A phenylalanine in a loop, close to two aspartates, marks the site studied here on dihydrolipoamide dehydrogenase from Bacteroidota. Its partner was a helical minibinder of 63 residues. All structures were computed, and each mutation's effect was inferred from a modelled interface rather than measured.

Target sequence: MQKINALLSLILVLVISSCEGPAGPPGPPGFDGVDGLDGLDGVNILGQVYDITGDFTPGNDYSLFSEFAVDAPSVEVFETDVVLVYILWDQLDDPDGGAPIDLWRLLPQTRLLDQGILQYNYDHTFLDVSIFMEADFDLGTLPPADTDNQTFRIAILPADGVSQAGIDVADMQAVLDYMNVQAADIPVVSPK

Starting binder: DEPERFERRVEAFLAGVDGKSFEEVVAGYRAFLPFLRRNPEYRALRPLRERFRAVLRRREARR

In silico complex, binder last:
Amino acid sequence: MQKINALLSLILVLVISSCEGPAGPPGPPGFDGVDGLDGLDGVNILGQVYDITGDFTPGNDYSLFSEFAVDAPSVEVFETDVVLVYILWDQLDDPDGGAPIDLWRLLPQTRLLDQGILQYNYDHTFLDVSIFMEADFDLGTLPPADTDNQTFRIAILPADGVSQAGIDVADMQAVLDYMNVQAADIPVVSPK
Amino acid sequence: DEPERFERRVEAFLAGVDGKSFEEVVAGYRAFLPFLRRNPEYRALRPLRERFRAVLRRREARR
Repeated sequence: MQKINALLSLILVLVISSCEGPAGPPGPPGFDGVDGLDGLDGVNILGQVYDITGDFTPGNDYSLFSEFAVDAPSVEVFETDVVLVYILWDQLDDPDGGAPIDLWRLLPQTRLLDQGILQYNYDHTFLDVSIFMEADFDLGTLPPADTDNQTFRIAILPADGVSQAGIDVADMQAVLDYMNVQAADIPVVSPK
Repeated sequence: DEPERFERRVEAFLAGVDGKSFEEVVAGYRAFLPFLRRNPEYRALRPLRERFRAVLRRREARR
């Protein structure tokens, strides 16, 4: 009696899970109700922040590549999300002897060099982000200070939230505060 | 070799991309990325990644 009921239940589950056609856009993944390990009580910040550090080389075409499913897996990224990239522009000495003060700037950023004009820029899909250099001169002439150990902070958040909150996205701290993210908790990953 | 066979499949997929739905292009790209990640020495695959990304961005803008 119980085995017959279990078999019928199994058959019904298999029928229900039959795939329809592939038509239609991908539905938004479930943002609702997903609690991270470090989620705050009663606050559902549906975004992700992470850092990448890497070298721009001829071998990677002077670009750093990041897949959200690998580097930021805790939350699904939607087509309508905003992707912001900040570059660690400088680290200043703390006059009071504390930890260095990080200076972040929103991409794109331009350096005026003796060789010409260098730009750090990015583009993205809802699946990835590419951070790259462009210049009006040969990138192979750049010193290591401009190409090596360059750090970027990637913030992914709902566009509606940014617009309604009136956030100045050039102000990274305002974005982090909105997302309820502490800088010390931001993970660092290697680009691909 | 397996990477060269995979490269030809990706090229064929992209050649027919105008006849594919946005969801089909997304699914193709999601299948492509793990292979590229596991085969970083296959630099010939990077231009194909950029072609995929260009298609996705173009179709996203039209939606």

The binder's second and third helices lay across the target's Phe126, Leu127 and Phe65, amid several acidic side chains. Each trial made one mutation in the baseline, the best binder found up to that point.

The first trial changed glutamate 60 to arginine, giving a weaker binder by the model's reckoning. In the third helix, Glu60 had rested against the target's Glu79. A positive charge might have been expected to suit that neighbor, yet the variant had no reliable placement, and the contacts did not explain why.

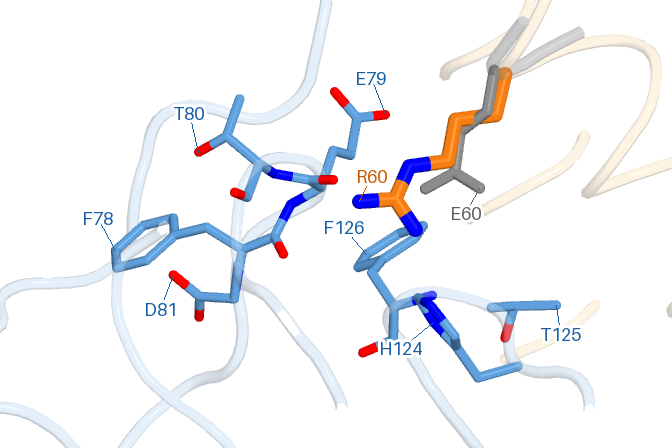
Glutamate 60 to arginine, overlaid on the baseline pose near Glu79 and Phe126, with the old side chain gray, the new one orange and target residues blue. Here and below, any dashes link polar atoms that lie close in one sampled model; some don't hold up in repeat predictions, and the text doesn't count them.

With valine 26 changed to tyrosine, the predicted bond with the target was weaker. Val26, in the second helix, had packed against the target's Phe126. The variant's position was uncertain, perhaps because a large ring crowded a contact suited to a compact side chain.

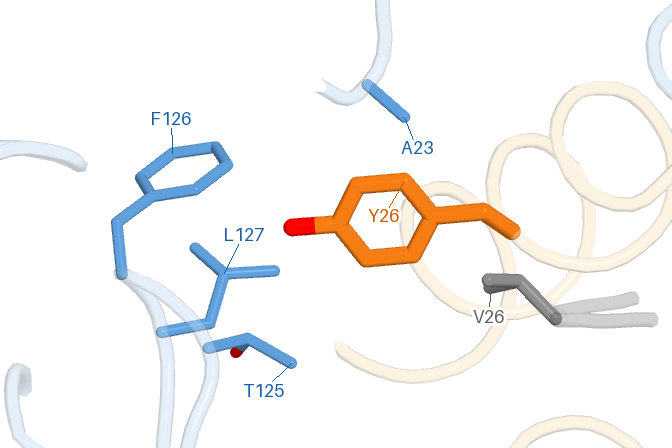
Valine 26 to tyrosine, with the target's Thr125, Phe126 and Leu127.

Modelled binding deteriorated sharply on changing arginine 46 to phenylalanine. From the third helix, Arg46 had hydrogen-bonded to the backbone of the target's Gly59 and touched Asn60. A phenyl ring cannot donate that bond, which may explain why no dependable complex emerged.

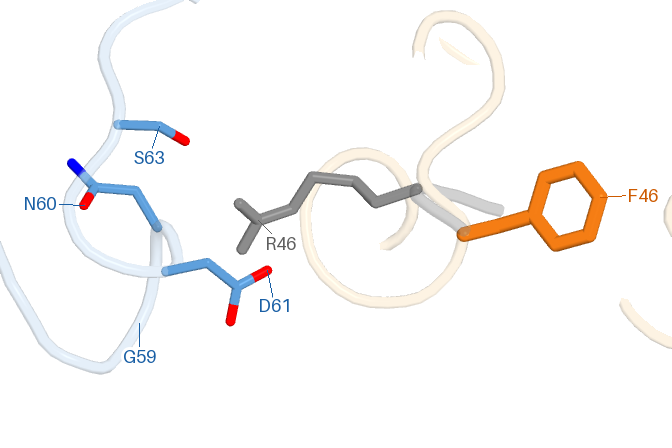
Arginine 46 to phenylalanine, overlaid on the baseline pose beside the target's Gly59, Asn60 and Asp61.

Predicted binding strength seemed far lower after the mutation of leucine 56 to histidine. This third-helix leucine had only grazed the target's Thr125 and Leu127, yet the variant could not be placed with confidence. A polar ring may have been unsuited to the edge of a hydrophobic contact.

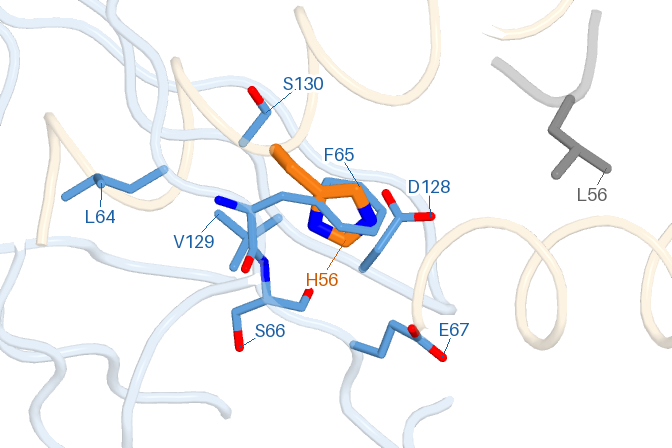
Leucine 56 to histidine, overlaid on the baseline pose, with the target's Phe65, Glu67 and Asp128.

Changing arginine 49 to tryptophan made a weaker binder in the model. Arg49, also in the third helix, had lain against the target's Phe65. Tryptophan left the docking uncertain, suggesting that a flexible, charged chain fitted there better than a rigid ring.

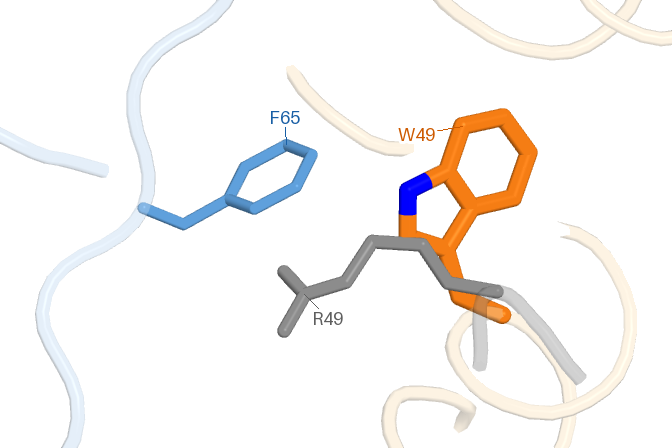
Arginine 49 to tryptophan, overlaid on the baseline pose beside the target's Phe65.

In the variant taking glutamate 23 to serine, the computed association was weaker. Glu23, in the second helix, had merely brushed the target's Pro22, and the variant found no settled arrangement. So faint a contact did not account for the loss.

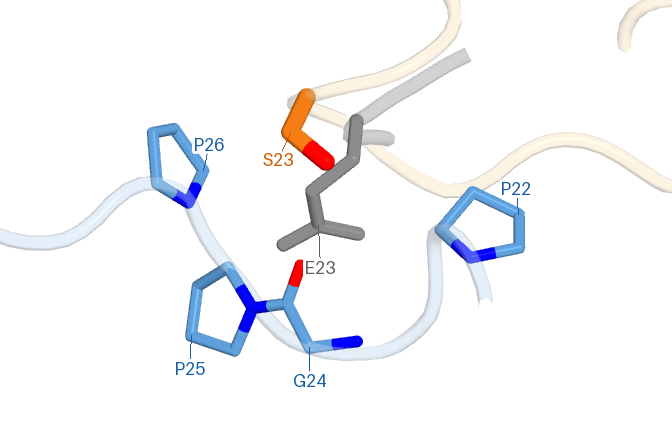
Glutamate 23 to serine, overlaid on the baseline pose near the target's Pro22 and Gly24.

Predicted binding improved when the next trial changed leucine 36 to asparagine, and this variant became the baseline. Neither side chain at this second-helix position made steady contact with the target. The binder shifted on the site, so the benefit was presumably indirect.

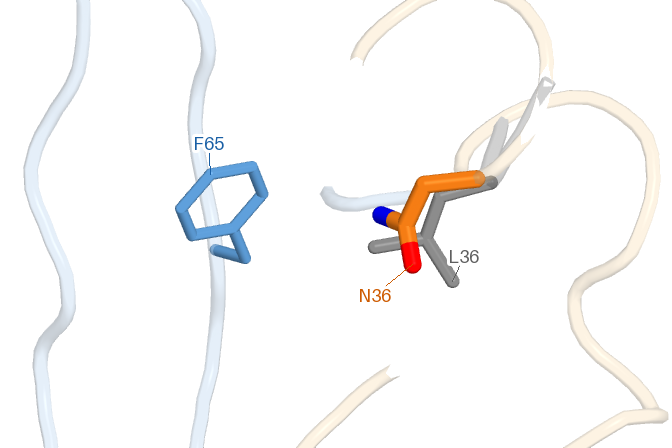
Leucine 36 to asparagine, with the earlier binder overlaid on the new pose and the target's Phe65 shown.

For the mutation of leucine 33 to valine, modelled binding strength appeared far below that of the new baseline. Leu33 had reached from the second helix to the target's Phe65 and Glu67. The variant lacked a convincing fit, plausibly because valine is shorter and less favorable in a helix.

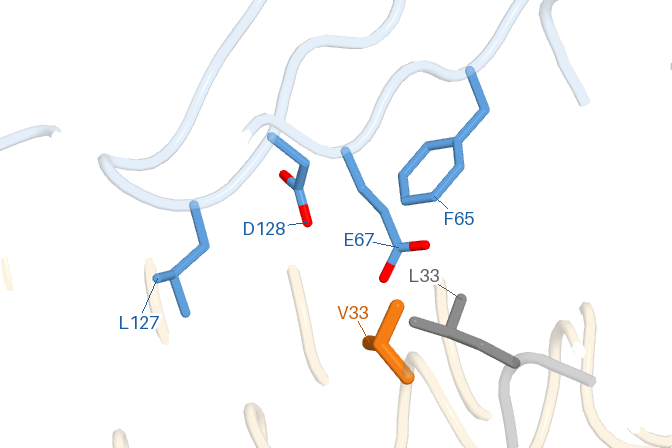
Leucine 33 to valine, with the target's Phe65, Glu67 and Leu127.

By the model's estimate, changing leucine 56 to serine gave a much weaker binder. In this baseline Leu56 packed against the target's Thr125, whereas the serine variant had no well-defined position. As with histidine, the loss of aliphatic surface was a likely cause.

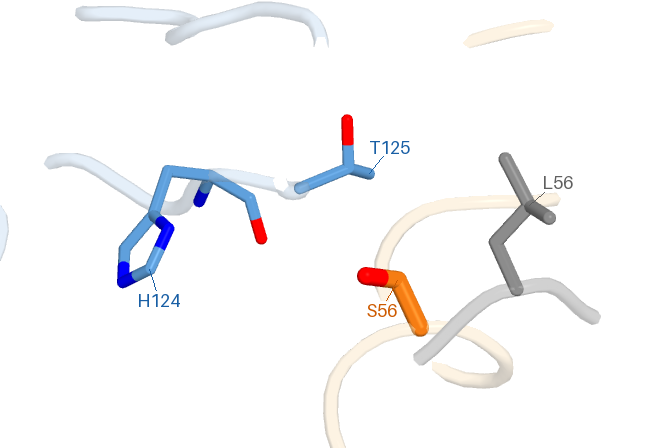
Leucine 56 to serine, overlaid on the baseline pose beside the target's His124 and Thr125.

With arginine 9 changed to leucine, the bond with the target was expected to be far weaker. Arg9 sat in the first helix and had no persistent target contact, yet its replacement left the complex unresolved. The interface offered no explanation.

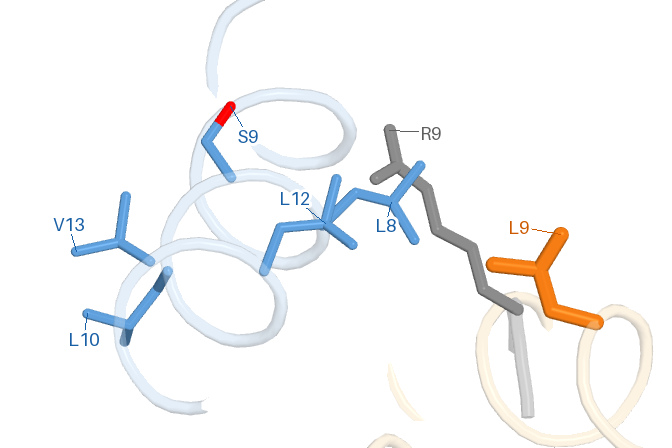
Arginine 9 to leucine, with the target's Leu8, Leu10 and Leu12.

Computed binding improved on changing leucine 56 to isoleucine, which joined Asn36 in the baseline. Both side chains packed against the target's Thr125, though the binder's seating shifted. Unlike histidine and serine, isoleucine preserved the hydrocarbon character, and its different branching may have fitted more closely.

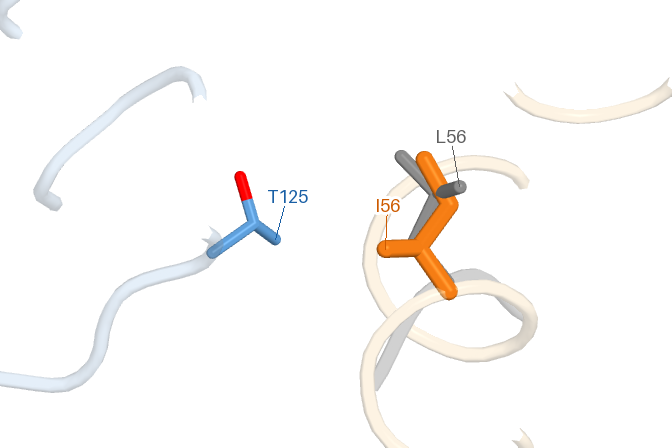
Leucine 56 to isoleucine beside the target's Thr125, with the earlier binder overlaid on the new pose.

Predicted affinity looked far lower after the mutation of arginine 37 to alanine. From the second helix, Arg37 had formed a salt bridge with the target's Glu67 and packed against Val70. Alanine touched Phe65 instead as the binder shifted, apparently a poor exchange for the ion pair.

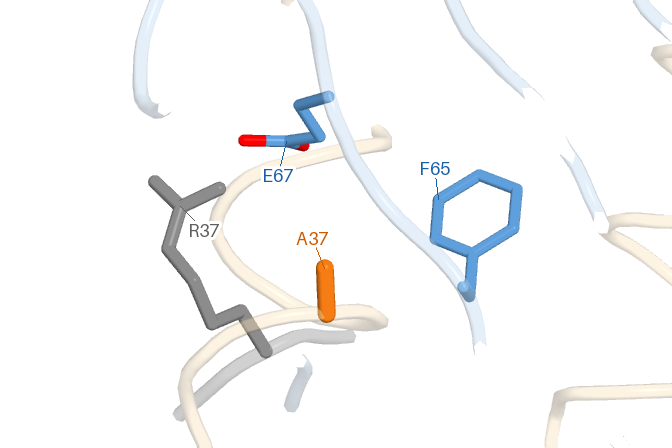
Arginine 37 to alanine near the target's Phe65 and Glu67, with the earlier binder overlaid on the new pose.

The model judged that changing arginine 53 to phenylalanine made a much weaker binder. This third-helix arginine had packed against the target's Phe65, Thr125 and Asp128, formed salt bridges with Asp123 and Asp128, and hydrogen-bonded to the Asp123 backbone. Phenylalanine could supply none of those polar interactions, a probable reason that no credible docking remained.

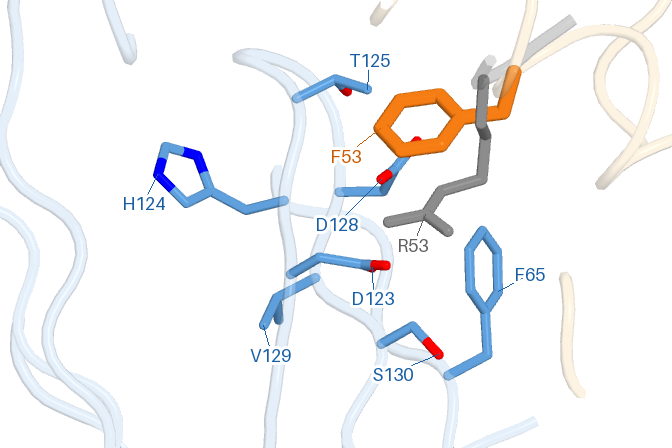
Arginine 53 to phenylalanine, overlaid on the baseline pose among the target's Phe65, Asp123, Thr125 and Asp128.

In the variant taking arginine 30 to isoleucine, the modelled association was far weaker. Arg30, in the second helix, had leaned on the target's Leu127. Although isoleucine might seem a natural partner for leucine, the variant's placement was doubtful. Arginine's reach, or its charge near an acidic surface, may have mattered.

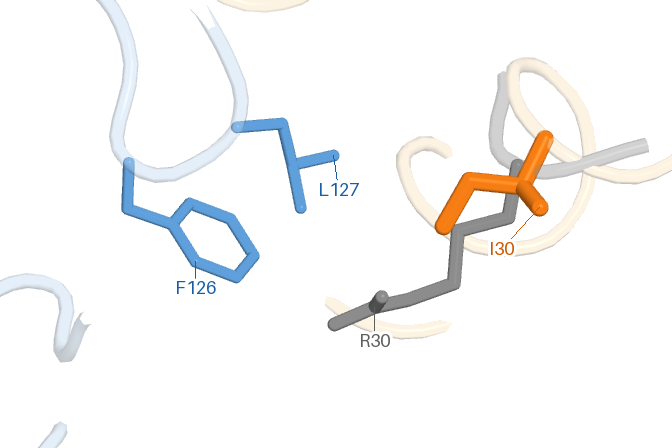
Arginine 30 to isoleucine, overlaid on the baseline pose beside the target's Phe126 and Leu127.

Predicted binding deteriorated greatly on changing glutamate 60 to aspartate. Glu60 now only skimmed the target's Glu79 and Phe126, and the aspartate variant had no trustworthy orientation. Shortening the chain may have reduced its reach while leaving a negative charge near Glu79.

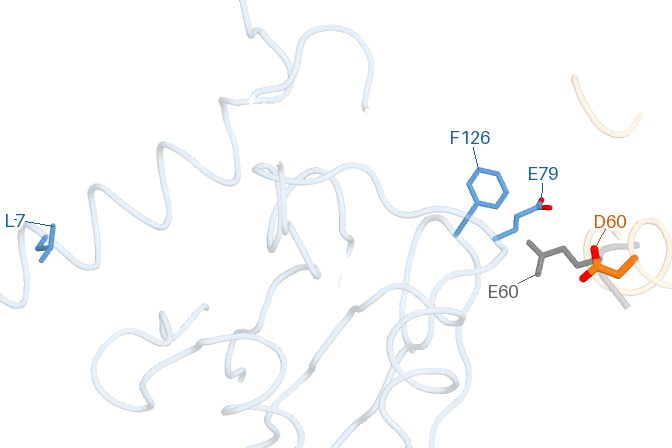
Glutamate 60 to aspartate, with the target's Glu79 and Phe126.

Computed binding strength seemed far lower with arginine 53 changed to isoleucine. The binder adopted a different pose, in which Ile53 had no lasting target contact. Both hydrophobic replacements thus pointed to the importance of arginine's polar network with the target's Asp123 and Asp128.

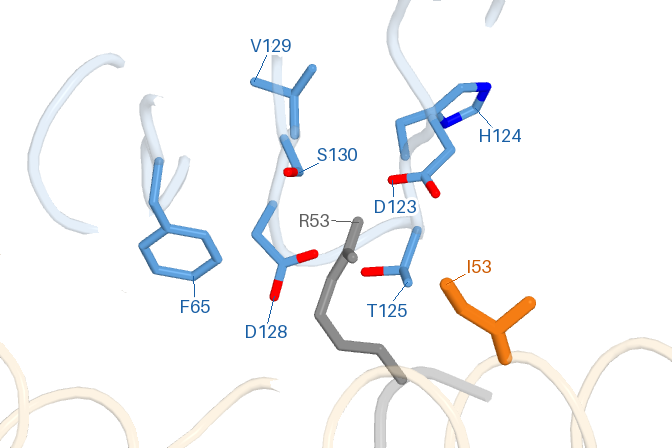
Arginine 53 to isoleucine, with the target's Phe65, Asp123 and Asp128.

Changing glutamate 60 to glutamine gave a stronger binder by the model's reckoning, and the mutation was kept. Where glutamate had made only glancing contact, Gln60 hydrogen-bonded to the backbones of the target's Glu79 and Phe126 and packed against Phe126, in a shifted pose. The neutral amide kept glutamate's length while adding a hydrogen-bond donor. Arginine, also a donor, may have been too long, whereas aspartate was short and offered no donor.

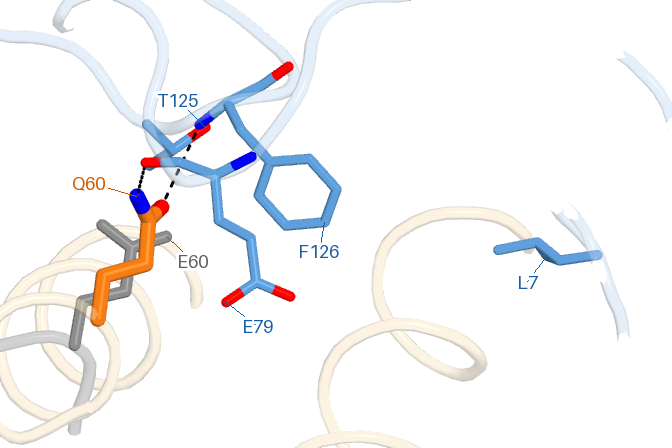
Glutamate 60 to glutamine, with the target's Glu79, Thr125 and Phe126.

The best design overall carried Asn36, Ile56 and Gln60. It was predicted to bind far better than the starting binder, through a confidently modelled interface. In it, Arg46 also formed a salt bridge with the target's Asp61, and Ile56 reached Phe126.

Final binder: DEPERFERRVEAFLAGVDGKSFEEVVAGYRAFLPFNRRNPEYRALRPLRERFRAVIRRRQARR

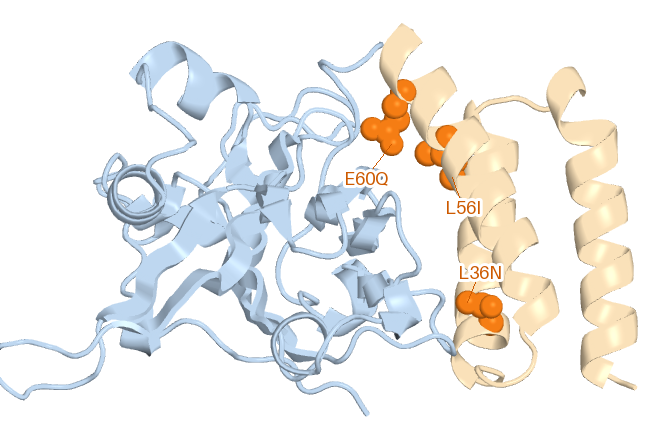
The final complex, with the target pale blue, the binder pale orange and the side chains that differ from the start as orange spheres.

For this target, the predictions favored arginines facing the acidic groups: binder Arg53 at Asp123 and Asp128, Arg37 at Glu67, and Arg46 at the Gly59 to Asp61 loop. They favored aliphatic packing from Val26 against Phe126, Leu33 against Phe65, and Ile56 against Thr125 and Phe126, with a neutral amide at position 60 to engage the target's backbone. The binder's Phe22, Tyr29, Arg43, Arg57 and Arg63 also contributed contacts but were not tested.

The predictions disfavored hydrophobic replacements for the interface arginines, even Arg30 and Arg49, whose contacts were packing alone. They also weighed against a bulky ring at position 26, a shorter chain at 33, polar residues at 56 and charged residues at 60. Away from the main contacts, they favored retaining Arg9 and Glu23 and placing asparagine at 36, for reasons the interface did not reveal.